# A nanobody against a Myxococcus HicB family protein

The starting design was a 118-residue nanobody, modelled against a helical face of a HicB family protein from Myxococcus. All structures and binding outcomes here came from computation, and none was measured.

Target sequence: MNCTRRPQLFFKSTPGGPLGWRTTIRAEGLPEVKEDGRNSDEAKTLAYASLQRLVDASEAQGKPLDIEDFDIYVVDDDAEGAQ

Starting nanobody: QVQLVESGGGLVQAGGSLRLSCAASGSVSIIDVMGWYRQAPGKERELVAAIPLGSDSTYYADSVKGRFTISRDNAKNTVYLQMNSLKPEDTAVYYCAALSFRSLKTYWGQGTQVTVSS

Modelled complex:
Amino acid sequence: MNCTRRPQLFFKSTPGGPLGWRTTIRAEGLPEVKEDGRNSDEAKTLAYASLQRLVDASEAQGKPLDIEDFDIYVVDDDAEGAQ
Amino acid sequence: QVQLVESGGGLVQAGGSLRLSCAASGSVSIIDVMGWYRQAPGKERELVAAIPLGSDSTYYADSVKGRFTISRDNAKNTVYLQMNSLKPEDTAVYYCAALSFRSLKTYWGQGTQVTVSS
Repeated sequence: MNCTRRPQLFFKSTPGGPLGWRTTIRAEGLPEVKEDGRNSDEAKTLAYASLQRLVDASEAQGKPLDIEDFDIYVVDDDAEGAQ
Repeated sequence: QVQLVESGGGLVQAGGSLRLSCAASGSVSIIDVMGWYRQAPGKERELVAAIPLGSDSTYYADSVKGRFTISRDNAKNTVYLQMNSLKPEDTAVYYCAALSFRSLKTYWGQGTQVTVSS
């Protein structure tokens, strides 16, 4: 029996997709978020907005989520060190 | 910590205009994007407009394109939302938001009510 462990969130922002950049967020307990943008900032911003909608919907169903409770794993090709 | 203070909401007749302001203070260097969300009673909070602080690439929801304009004043760490041709369906609490992609953290203002009477 697993007692308590922090849920996991995987954030990935990479070149690709029909608009040039794609950001995906897979968070335990939520549907996958996938958003495309003309650039990295747009794809990330839209993914953040979709994640916020899912968090808000969960809270409205009596299942509040706090992203700060997640262990967060990031792949971001536009971040420091991406080539 | 980032603090956001909105102003400029109010009551306006359909077809009118309002300009919202949001000033950021505190650890502003961590902010990647500033923008505006809105939430009407019984509806999900939705992204209305966003502007990255490092580029001129703005985003608008389809429902506001051509009517709303987001802009920024980096010297004052402030963003503005010019809302023209307002419609009753624009009625909502408007929240300023600041996003930090690195931490996946969103900072919220207290919200300002915008009411558009028909």

Numbering runs sequentially along each chain, without an antibody scheme. The nanobody's CDR3 loop gathered around the target's helical Tyr48, with binder Phe101 along the helix and binder Leu104 reaching toward neighbouring strands. CDR2 met target Arg38, Asn39, Asp41 and Leu46. Binder Arg45 and Lys105 formed salt bridges with target Asp56 and Glu68, respectively.

Each mutant was compared with the template, meaning the best design up to that point.

## CDR3 and the helix around Tyr48

Changing Thr106 to Ile left predicted binding about the same. Threonine had only grazed target Tyr48 and Gln52, while isoleucine rested against Tyr48. Nonpolar contact suits an aromatic ring, but here it brought no clear benefit, and the template stayed.

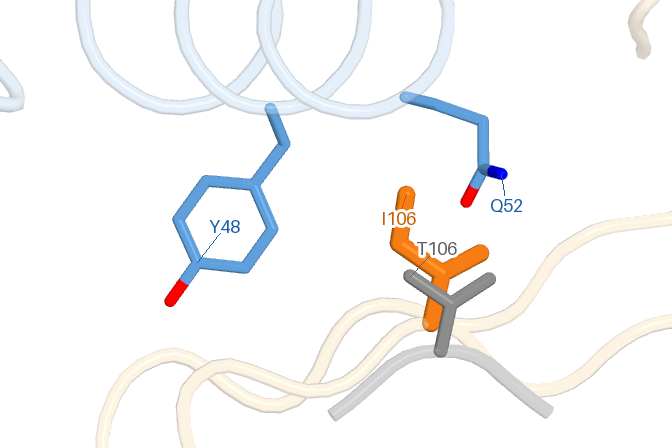
Binder Thr106 to Ile near target Tyr48 and Gln52, with the old side chain gray, the new one orange and target residues blue. These views use one predicted model apiece and draw its polar contacts as dashes; the text follows the consensus of the predictions, so the two can differ.

Phe101 to Ile was predicted to weaken binding greatly. The phenylalanine had lain against target Asp41, Lys44 and Tyr48, and without it the model could not place the nanobody reliably. A short, branched side chain probably could not cover that stretch of helix as a flat ring did.

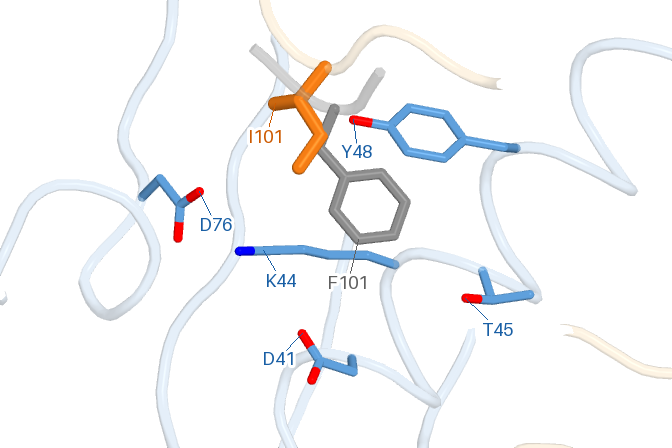
Binder Phe101 to Ile beside target Asp41, Lys44, Thr45 and Tyr48.

With Leu104 changed to Gly, the nanobody was far less likely to bind, by the model. Leucine had nestled among target Leu9, Phe11, Tyr48 and Ile72, and the mutant had no dependable pose. Glycine presumably left this hydrophobic pocket empty, and may also have loosened the loop.

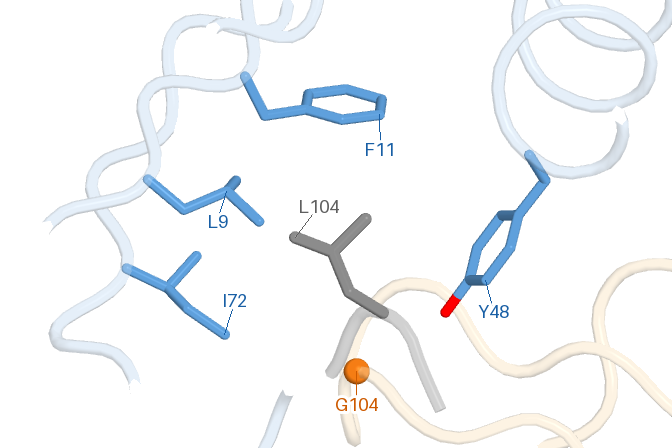
Binder Leu104 to Gly, laid onto the template's pose, with target Leu9, Phe11, Tyr48 and Ile72.

## CDR1, CDR2 and the neighbouring CDR3 positions

Val33 to Ala, in CDR1, was expected to reduce affinity. Valine had merely brushed target Thr45, yet the mutant's placement became uncertain. So light a contact hardly explains the result, though valine may have supported the nearby binding loops.

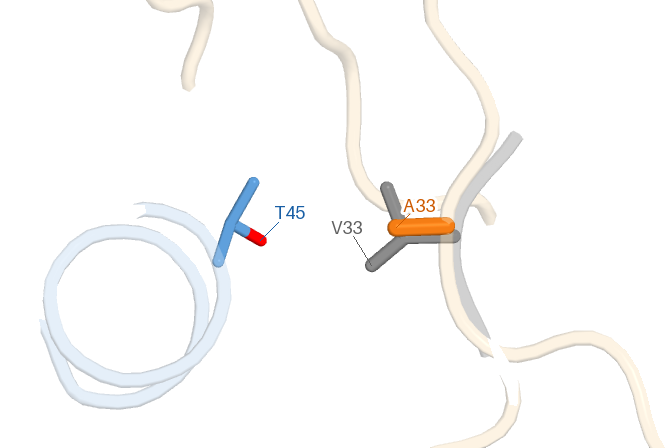
Binder Val33 to Ala near target Thr45.

A mutant combining Pro52 to Val, Ser100 to Gly and Phe101 to Ile was predicted to bind worse. The pose shifted. Val52 still met target Asp41, but Gly100 lacked serine's backbone hydrogen bond to target Tyr48, and Ile101 lay against target Phe11 instead of the helix. Losing the ring was a plausible cause, given the earlier single edit, although the other edits may have contributed.

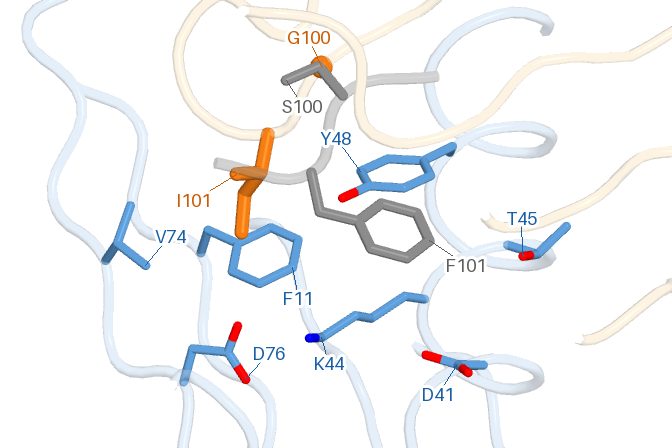
Binder Phe101 to Ile and Ser100 to Gly, with target Phe11, Asp41, Lys44 and Tyr48.

## The hydrophobic pocket and the CDR3 tip

Leu104 to Ile was predicted to strengthen binding. Isoleucine kept leucine's pocket contacts and backbone hydrogen bond to target Tyr48, and also reached target Ile67. Nearby, binder Leu99 gained contact with target Thr45, and the Phe101 backbone bonded to Tyr48. The differently branched side chain seemed to fit the pocket better, and this mutant became the template.

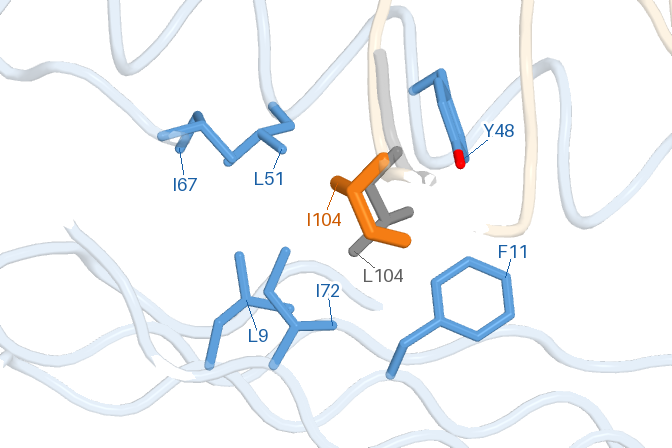
Binder Leu104 to Ile among target Leu9, Phe11, Tyr48, Ile67 and Ile72.

The Ile104 to Lys mutant was predicted to bind more weakly. Lysine touched target Ile72 and Val74 but gave up Leu9, Phe11, Tyr48 and Ile67, and the backbone hydrogen bonds from CDR3 positions 100, 101 and 104 to Tyr48 disappeared. Its charge was probably unwelcome in such a greasy pocket.

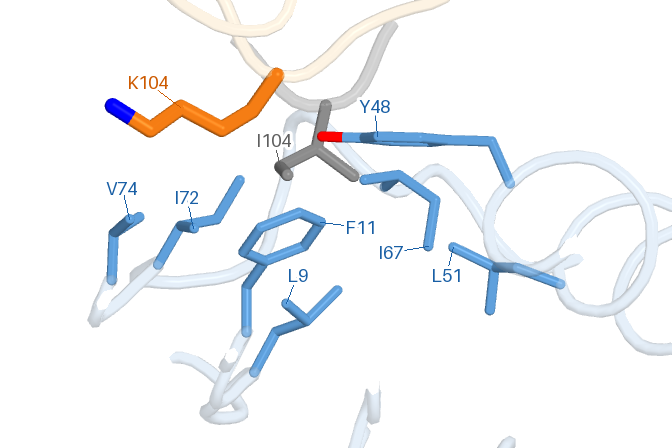
Binder Ile104 to Lys with target Leu9, Phe11, Tyr48, Ile72 and Val74.

Phe101 to Met made the nanobody much less likely to bind, by the model. In this template the ring had rested on target Lys44 and Tyr48, whereas methionine yielded no trustworthy pose. Methionine is also hydrophobic, so the ring's shape and rigidity appeared to matter.

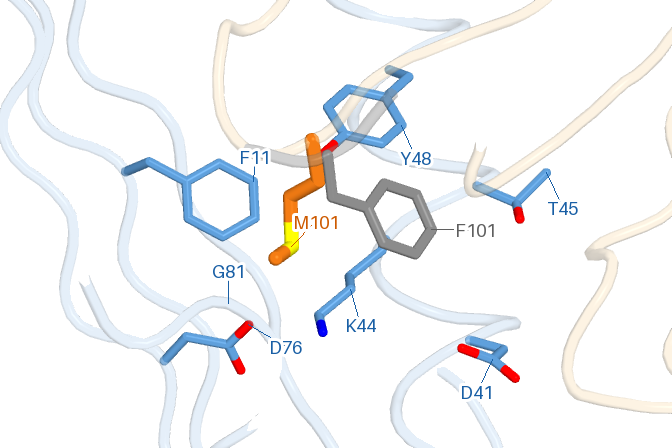
Binder Phe101 to Met near target Asp41, Lys44, Thr45 and Tyr48.

Together, Ile30 to Ser, Ile104 to Phe and Thr106 to Gln made little difference to predicted binding. Position 30 stayed clear of the target, and Gln106 only skimmed it. Phe104 added target Leu51 to the pocket contacts, but backbone hydrogen bonds to target Tyr48 were lost. Gains and losses may have cancelled, and the template was unchanged.

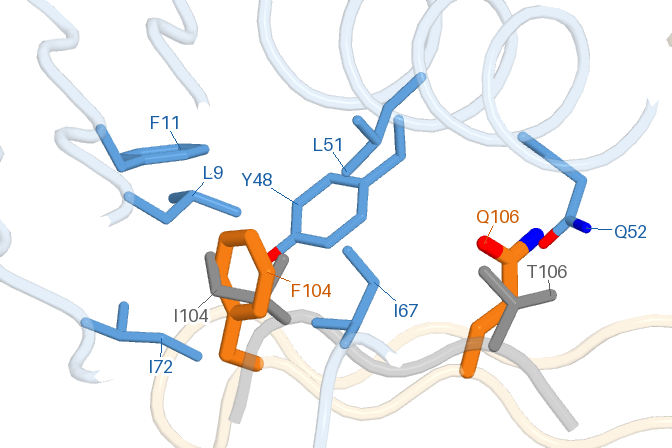
Binder Ile104 to Phe and Thr106 to Gln, with target Phe11, Tyr48, Leu51 and Gln52.

Expected affinity hardly moved with Arg102 to Met. Arginine had made only glancing contact with target Tyr48, and methionine made no lasting contact, suggesting that the positive charge contributed little. The edit was not kept.

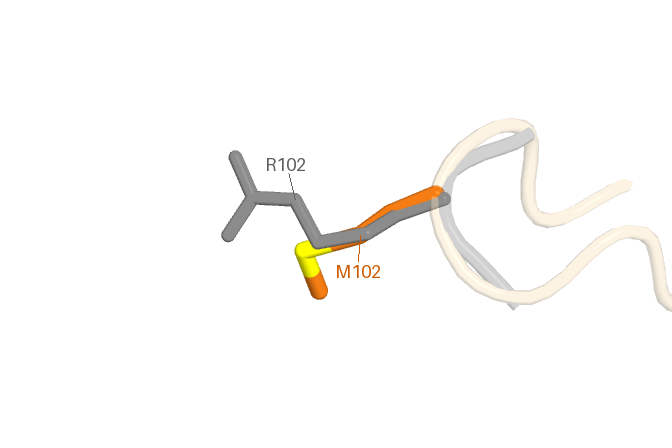
Binder Arg102 to Met, with no target residue close enough to draw.

## Along the helix, from Asp41 to Tyr48

The combination of Met34 to Ile, Pro52 to Phe and Ile104 to Phe was predicted to bind more tightly. Position 34 remained off the interface. Phe52 covered target Glu42 as well as proline's partner Asp41, while Phe104 met target Phe11, Tyr48, Ile72 and Val74. Hydrogen bonds from binder Ser57 to target Asn39 and from binder Ser100 to target Tyr48 were lost. Broader coverage by the new rings may have outweighed this, but no edit was tested alone. All three entered the template.

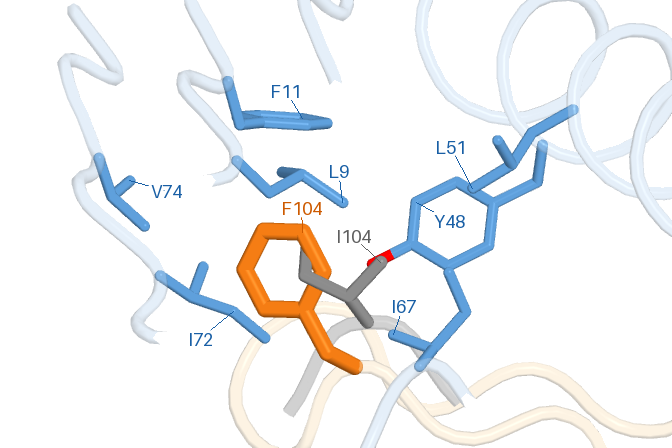
Binder Ile104 to Phe among target Phe11, Tyr48, Ile72 and Val74.

Adding a hydroxyl through Phe101 to Tyr was expected to reduce affinity. Tyrosine hydrogen-bonded to target Asp41 and still touched Lys44, but no longer lay against Tyr48. Binder Thr58 also lost its backbone hydrogen bond to target Arg38. The new polar bond may have drawn the ring out of a more useful position.

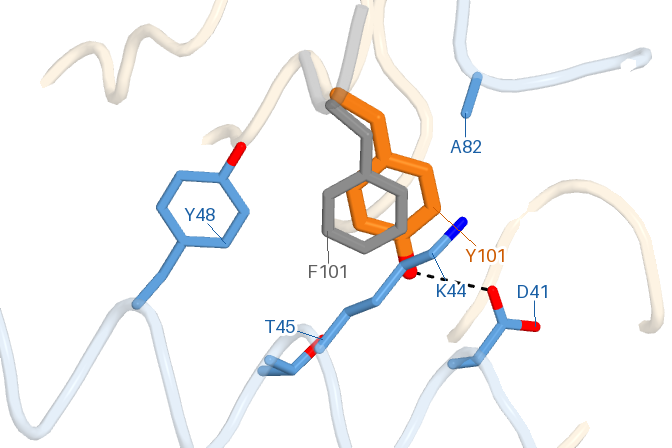
Binder Phe101 to Tyr beside target Asp41, Lys44 and Tyr48.

Leu99 to Asp was expected to enhance affinity. Leucine had touched target Thr45 and Tyr48, while aspartate kept only Tyr48 and formed no salt bridge with the target. These contacts do not explain the gain, although a small polar side chain might have favored the loop's shape. Asp99 was carried forward.

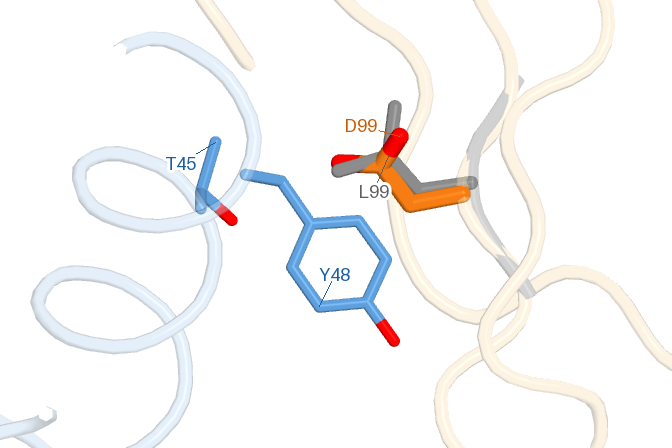
Binder Leu99 to Asp near target Thr45 and Tyr48.

## CDR1 and the base of CDR3

Val28 to Ile was predicted to bind about as well as the template. Neither side chain held a contact with the target. Binder Ser100 regained its backbone hydrogen bond to target Tyr48 without evident benefit, and Val28 stayed.

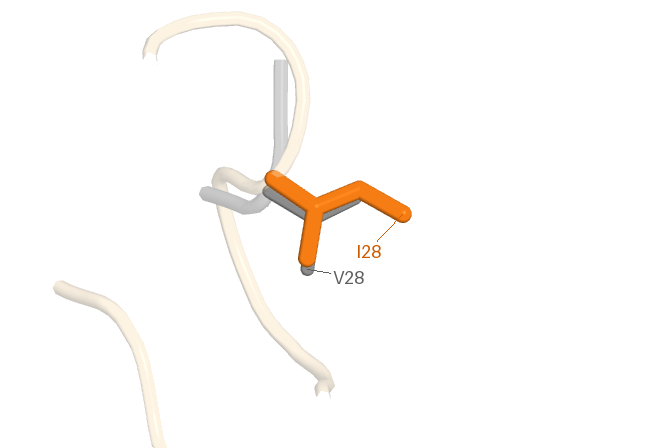
Binder Val28 to Ile, with no target residue within drawing range.

Predicted binding weakened sharply with Asp99 to Val. Both side chains touched target Tyr48, and the mutant even gained a salt bridge between binder Glu44 and target Arg53. The contacts again offered no explanation, but valine, branched close to the backbone, may have disturbed CDR3.

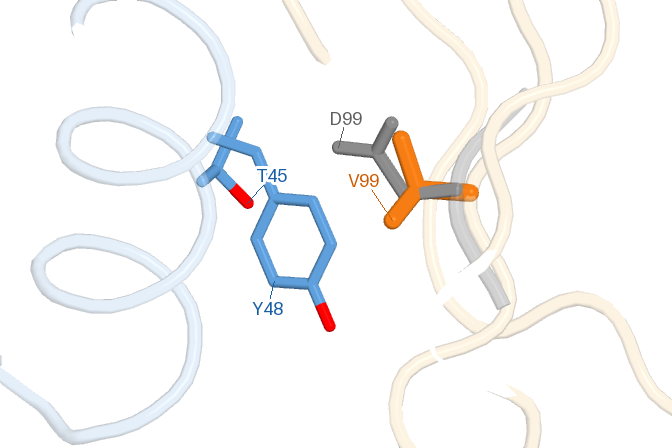
Binder Asp99 to Val near target Thr45 and Tyr48.

A mutant carrying Tyr59 to Leu, Asp99 to Phe and Phe104 to Leu was predicted to bind far worse. Leu59 added target Thr45 to tyrosine's partners, Glu42 and Leu46. However, Phe99 lost target Tyr48 and only grazed Thr45. Leu104 kept just target Phe11 and Ile72, where the template's ring had also reached Leu9, Tyr48, Leu51 and Ile67. Binder Phe101 left Tyr48 too. CDR3 seemed to have lost its grip on that ring, though no single edit could be blamed.

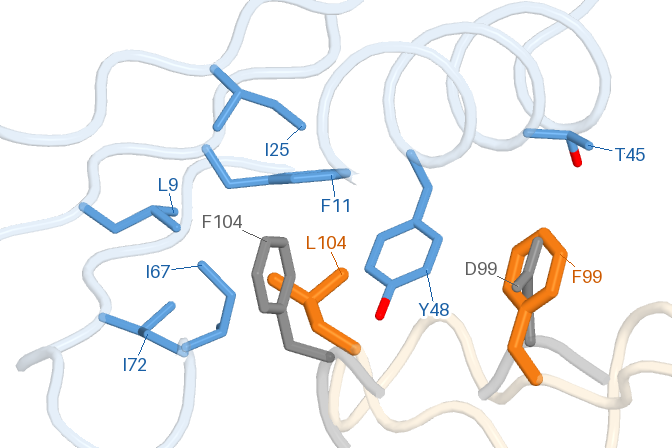
Binder Phe104 to Leu and Asp99 to Phe, with target Leu9, Phe11, Thr45, Tyr48 and Ile72.

## What this target wants

The best design overall differed from the start by Met34 to Ile, Pro52 to Phe, Leu99 to Asp and Leu104 to Phe. It was predicted to bind far better than the starting nanobody, with a confidently modelled interface.

Final nanobody: QVQLVESGGGLVQAGGSLRLSCAASGSVSIIDVIGWYRQAPGKERELVAAIFLGSDSTYYADSVKGRFTISRDNAKNTVYLQMNSLKPEDTAVYYCAADSFRSFKTYWGQGTQVTVSS

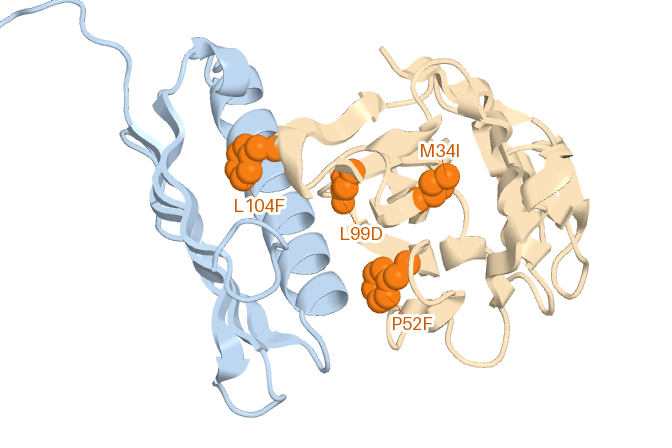
The final complex, with the target pale blue, the binder pale orange and side chains that differ from the start as orange spheres.

The predictions favored a CDR3 that surrounded target Tyr48. At binder position 101, phenylalanine outperformed isoleucine, methionine and tyrosine. Position 104 needed a sizeable hydrophobic side chain for the pocket around target Leu9, Phe11 and Ile72: isoleucine improved on leucine, and phenylalanine served in the best design. At position 99, aspartate was preferred to leucine and valine, for unclear reasons.

Around that core, binder Phe52 and Tyr59 covered target Asp41, Glu42 and Leu46, while binder Arg45 and Lys105 retained their salt bridges to target Asp56 and Glu68. The single edits at binder positions 28, 102 and 106 mattered little. The predictions argued against emptying the pocket, putting lysine into it, replacing Phe101 or trimming Val33 to alanine.